Scientist: The target is an NADPH-dependent FMN reductase from a Chloroflexota bacterium, or possibly one domain of it. The site in question spans helices, strand residues and loops.

The target sequence is: MTSVNQNISNSVTLVSGSPNVMSSSRRIGALILDKLSERKFETNIIDLSTLNSEALLGRKDDADVSSALEKVDEARIIVITSPIYRATYTGLLKVFFDLMPQGGLTGKICVPVATGGGNMHQLAVDHGLRPLVASLEGLTVANAIFATSNDLTEDTPSDALRNMLDNVMYELDALI

The starting minibinder, 63 residues long, is: QKPKFSQYDAQAVQDVYKMIAREKGLDPGNPKTVKAVLKEVLEEFPESKEEAKEELEKLEKKL

Colleague: All structures here are computed rather than measured, as is every verdict on whether a swap strengthens, weakens or maintains binding. Each variant is compared with the parent, the best design so far.

Scientist: The starting design has no reliable pose, so its contacts are unknown. What does K49P do in its third helix?

Colleague: Predicted binding is about the same, and the swap is dropped. Placement remains uncertain, leaving no contacts to interpret.

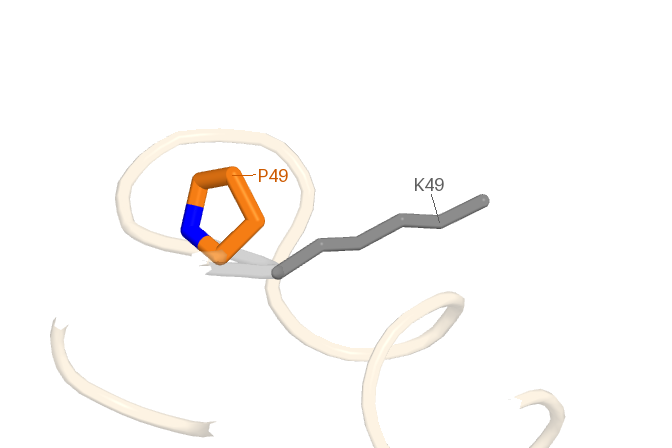
K49P has no target residue near enough to draw; close-ups show old side chains in gray, new ones in orange and target residues in blue. These views use one predicted model apiece and draw its polar contacts as dashes; a bond that most other predictions lack is treated as absent in the text.

Scientist: And K18H, in the binder's first helix?

Colleague: Predicted binding is essentially unchanged, with the pose still unresolved. The parent stays.

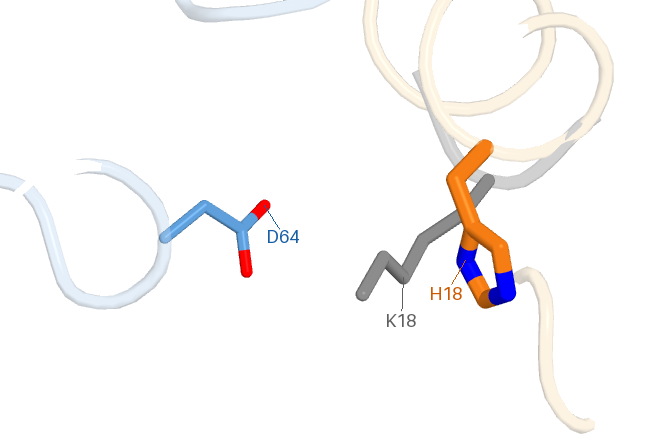
K18H is shown with target Asp64.

Scientist: Y8A removes an aromatic ring from that helix. What follows?

Colleague: It is predicted to diminish binding, so the tyrosine stays. Neither design docks reliably enough to show why.

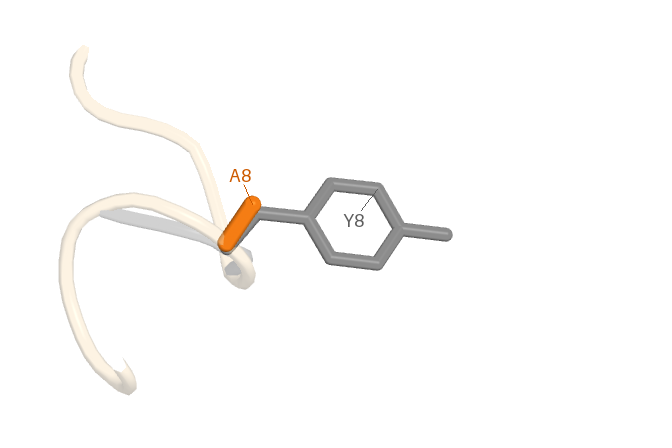
Y8A is shown with the old binder laid onto the new pose and no target residue close enough to draw.

Scientist: What about S48N, in a binder loop?

Colleague: Predicted binding is stronger, making this the parent. A credible pose emerges, though Asn48 only grazes target Met22, which hardly explains the gain.

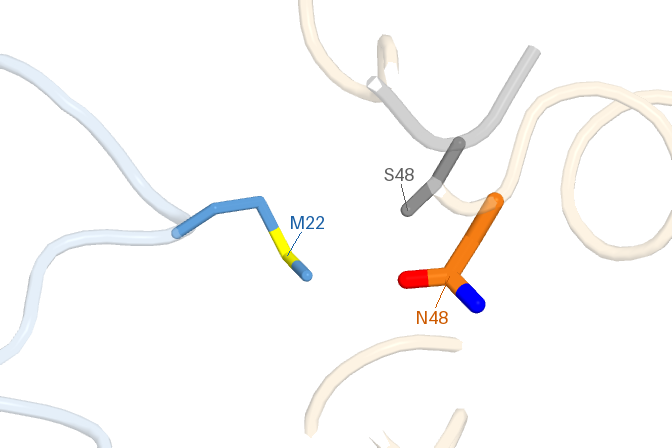
S48N appears with target Met22.

Scientist: In the binder's first helix, Arg22 forms a salt bridge with target Asp64. How does R22I fare?

Colleague: Predicted binding is far weaker, and the pose becomes uncertain. Isoleucine cannot pair with a carboxylate, so losing the bridge probably contributes.

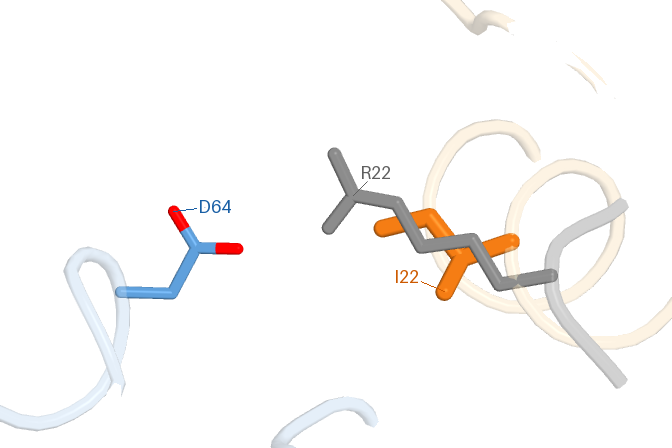
R22I is shown with target Asp64.

Scientist: Binder Lys18 also bridges to target Asp64. What happens with K18M?

Colleague: It is predicted to diminish binding sharply, leaving no dependable pose. Methionine has similar reach but no charge, suggesting that charge matters here. The earlier histidine swap made little difference, but its parent had no established bridge to lose.

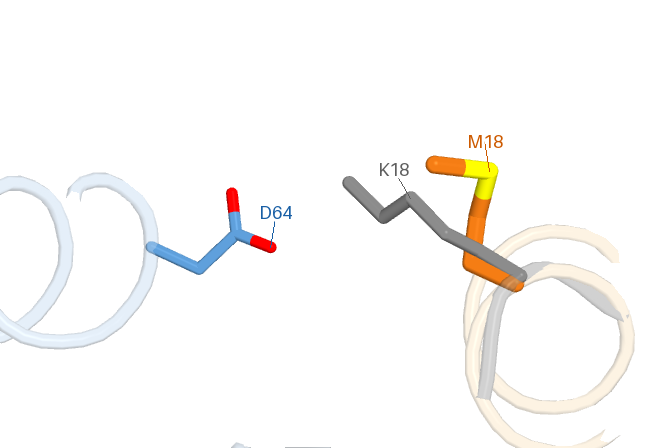
K18M is laid onto the earlier pose, with target Asp64.

Scientist: Binder Gln1 lies against target Glu154 and makes a backbone hydrogen bond to it. And Q1E?

Colleague: Predicted binding is weaker. The hydrogen bond survives but the packing goes, perhaps because the two glutamates repel.

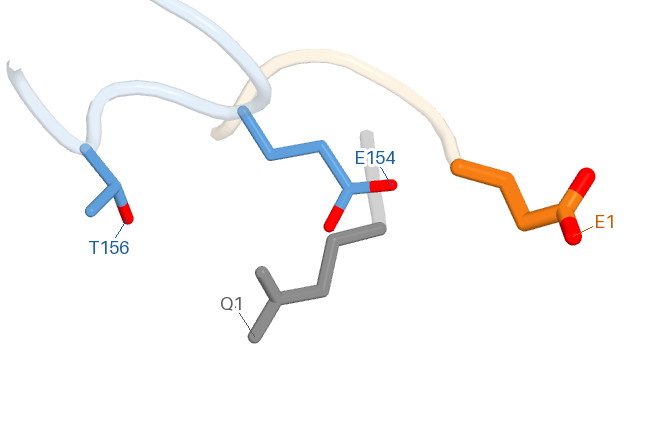
Q1E appears with target Glu154 and Thr156.

Scientist: Ala12, in the binder's first helix, rests on target Val21. What does A12D do?

Colleague: Much weaker binding is predicted, with no settled pose. Pressing a carboxylate against valine probably strips away its water without offering a polar partner.

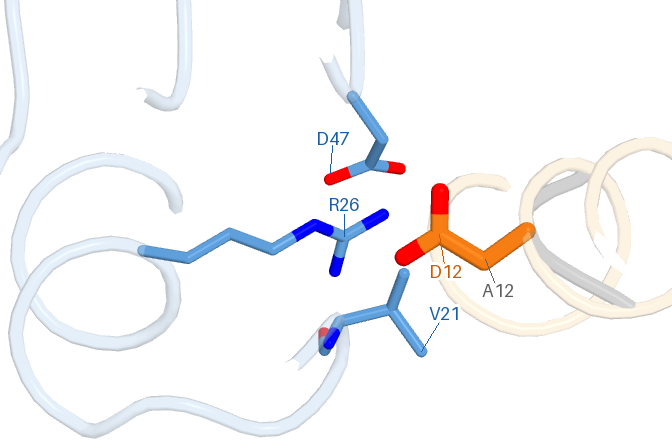
A12D is laid onto the earlier pose, with target Val21, Arg26 and Asp47.

Scientist: Back at the bridge between binder Arg22 and target Asp64, what about R22K?

Colleague: Predicted binding is weaker, though the loss is smaller than with isoleucine. Lysine keeps the bridge, so charge seems only part of the requirement. Arginine's longer reach and broader hydrogen-bonding group may fit better.

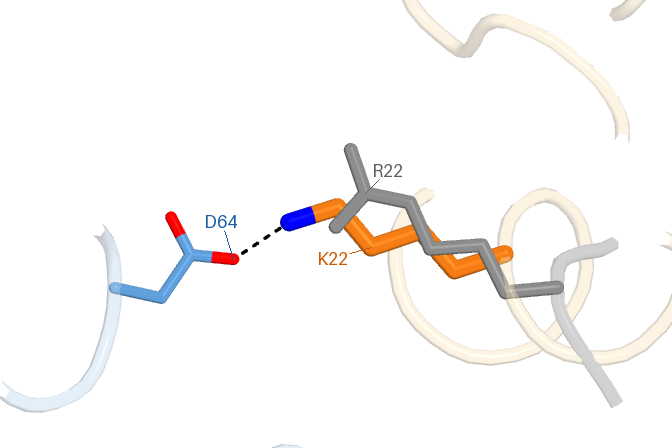
R22K is shown with target Asp64.

Scientist: Glu44, in the binder's second helix, brushes target Asn20, Val21 and Met22, while its loop neighbour Phe45 packs against the latter two. How do E44Q and F45P fare together?

Colleague: They are predicted to diminish binding greatly, and docking becomes unreliable. Proline may cost hydrophobic contact and distort the loop, but the swaps' effects cannot be separated.

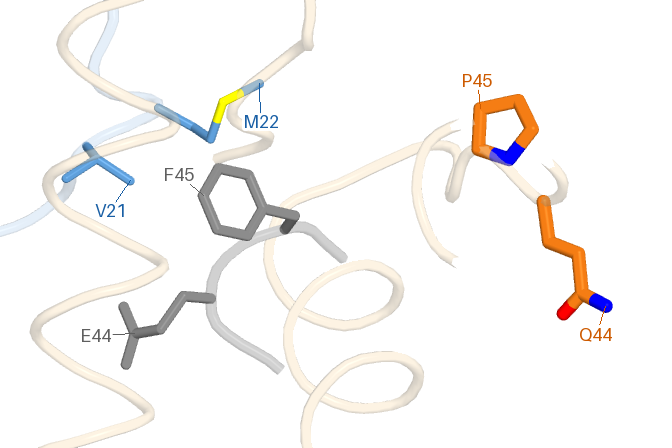
E44Q and F45P are laid onto the earlier pose, with target Val21 and Met22.

Scientist: The parent still carries only S48N. Its first-helix Asp15 touches target Thr50 and sits near the like charge of target Asp47. What comes of D15H?

Colleague: This swap is predicted to boost binding and is carried forward. His15 keeps the Thr50 contact and hydrogen-bonds to Asp47, plausibly replacing repulsion with attraction. Elsewhere, binder Tyr8 trades its hydrogen bond and packing with target Thr43 for the same with Asp34, and binder Asp9 loses a salt bridge to target Arg26.

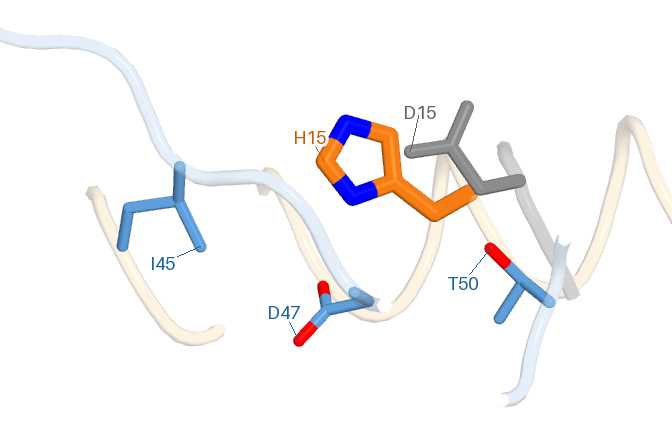
D15H appears with target Ile45, Asp47 and Thr50.

Scientist: Binder Ala12 and Phe45 both touch target Val21, and Phe45 also meets Met22. What about A12V with F45I?

Colleague: Predicted binding is far weaker, without a trustworthy pose. Valine might crowd a tight spot, or isoleucine might cover less surface than the ring; either swap could be responsible.

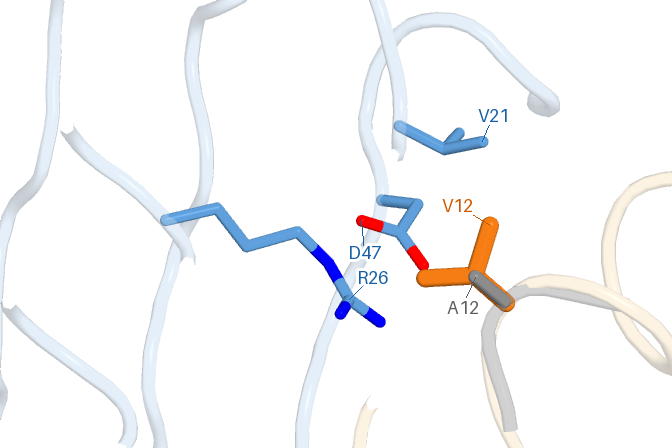
A12V is laid onto the earlier pose, with target Val21, Arg26 and Asp47.

Scientist: Pro3, in the binder's opening loop, only skims target Arg27 and Asp155. What does P3I give?

Colleague: Stronger predicted binding, and a new parent. Ile3 nestles against target Leu31, Leu152, Asp155 and Pro157, and forms a backbone-to-backbone hydrogen bond with Asp155. Isoleucine offers hydrophobic bulk and the backbone NH that proline lacks, and both probably help.

Meanwhile, binder Tyr8 regains its contacts with target Thr43 and loses its hydrogen bond to Asp34. Binder Arg22 adds a hydrogen bond to the backbone of target Thr50, and binder Lys4 loses its backbone bond to target Asp155.

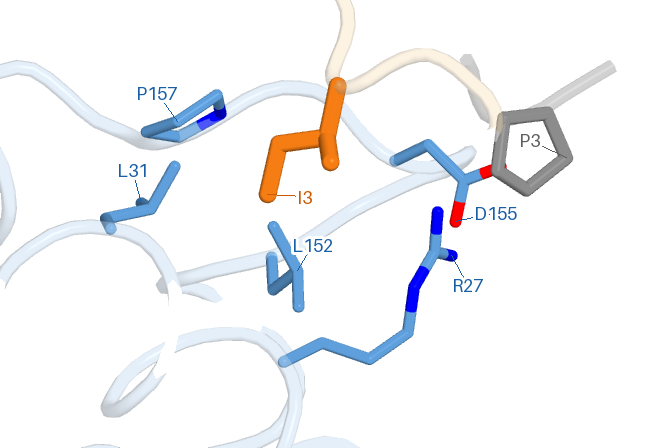
P3I is shown with the old binder laid onto the new pose, beside target Arg27, Leu31, Leu152, Asp155 and Pro157.

Scientist: Binder Lys18 still pairs with target Asp64. And K18P?

Colleague: It is predicted to diminish binding severely, with no clear placement. Proline removes the charge and probably disrupts the helix too.

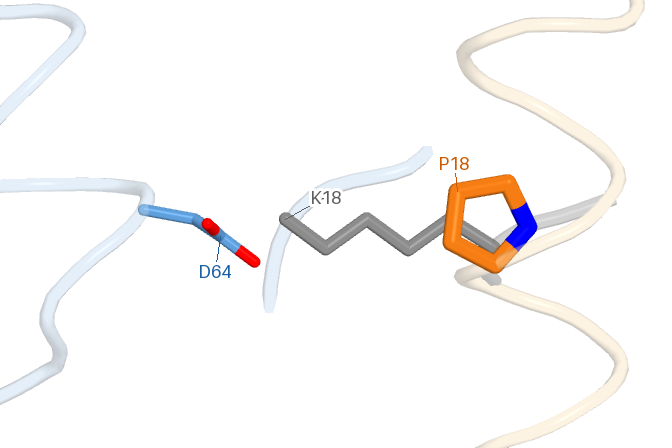
K18P is laid onto the earlier pose, with target Asp64.

Scientist: Binder Tyr8 lies across target Ala30, Leu33, Asp34, Thr43 and Ile45, with a hydrogen bond to Thr43 and a backbone one to Arg26. Binder Phe45 covers target Val21 and Met22. What do Y8Q and F45V do together?

Colleague: Predicted binding is much weaker, and no convincing pose remains. Removing both rings probably sacrifices considerable packing. That fits the earlier Y8A result, although neither swap is isolated here.

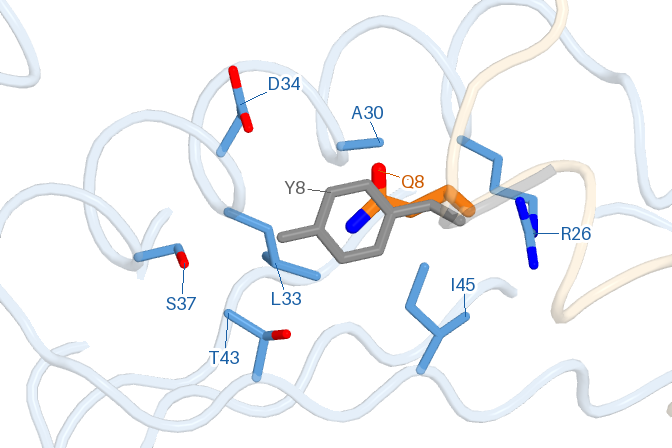
Y8Q is laid onto the earlier pose, with target Arg26, Ala30, Leu33, Asp34, Ser37, Thr43 and Ile45.

Scientist: Binder Ser6 and Gln7, where the opening loop meets the first helix, make no consistent target contact. What about S6N with Q7K?

Colleague: The pair is predicted to boost binding, and both are kept. Asn6 has no regular partner, and Lys7 just brushes target Ser37. Binder Lys4 gains a backbone hydrogen bond to target Arg27, and binder Phe5 settles against target Met22. However, binder Ile3 leaves target Leu152, and binder Tyr8 leaves target Thr43. The loop may be repositioning, but the contacts do not clearly explain the gain or single out either swap.

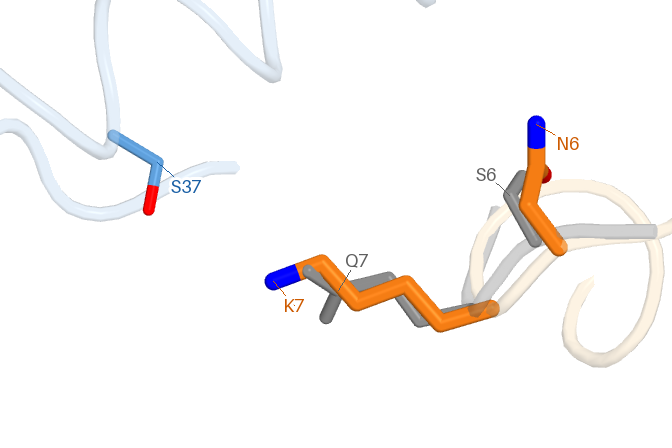
S6N and Q7K appear with target Ser37.

Scientist: Which design is best overall?

Colleague: The one carrying P3I, S6N, Q7K, D15H and S48N. Its predicted binding is far stronger than the starting design's, and its interface is modelled with confidence.

Its sequence is: QKIKFNKYDAQAVQHVYKMIAREKGLDPGNPKTVKAVLKEVLEEFPENKEEAKEELEKLEKKL

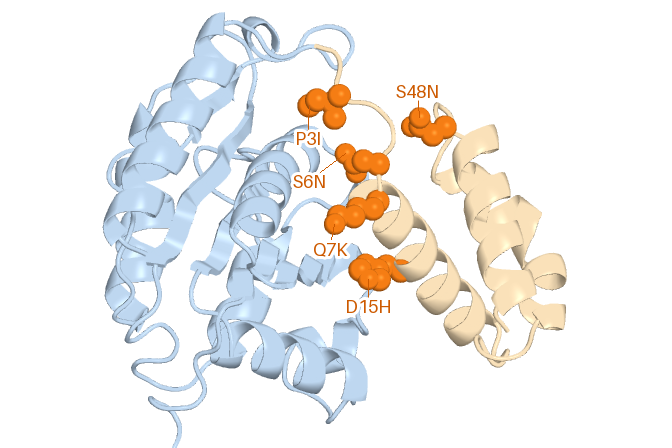
The final complex shows the target in pale blue, the binder in pale orange and side chains that differ from the start as orange spheres.

Scientist: So what does this target want from a binder?

Colleague: The predictions favor hydrophobic contacts at several spots. Binder position 3 suits a nonpolar residue with a free backbone NH, beside target Leu31, Asp155 and Pro157. Position 8 suits tyrosine, spread over target Ala30, Leu33, Asp34 and Ile45. Around target Val21 and Met22, they favor a small, uncharged binder Ala12 and an aromatic Phe45, although the evidence on size and aromaticity comes from paired swaps. Binder Phe5, Asp9 and Val16 also cover that patch.

On the polar side, they favor a hydrogen-bonding histidine at binder position 15 facing target Asp47, and binder Lys18 and Arg22 facing target Asp64, with arginine preferred over lysine at 22. Binder Asn48 and the Asn6–Lys7 pair are favored for less evident reasons. The predictions argue against acidic residues at binder positions 1, 12 and 15, removing the aromatic rings, and giving up either positive charge beside target Asp64.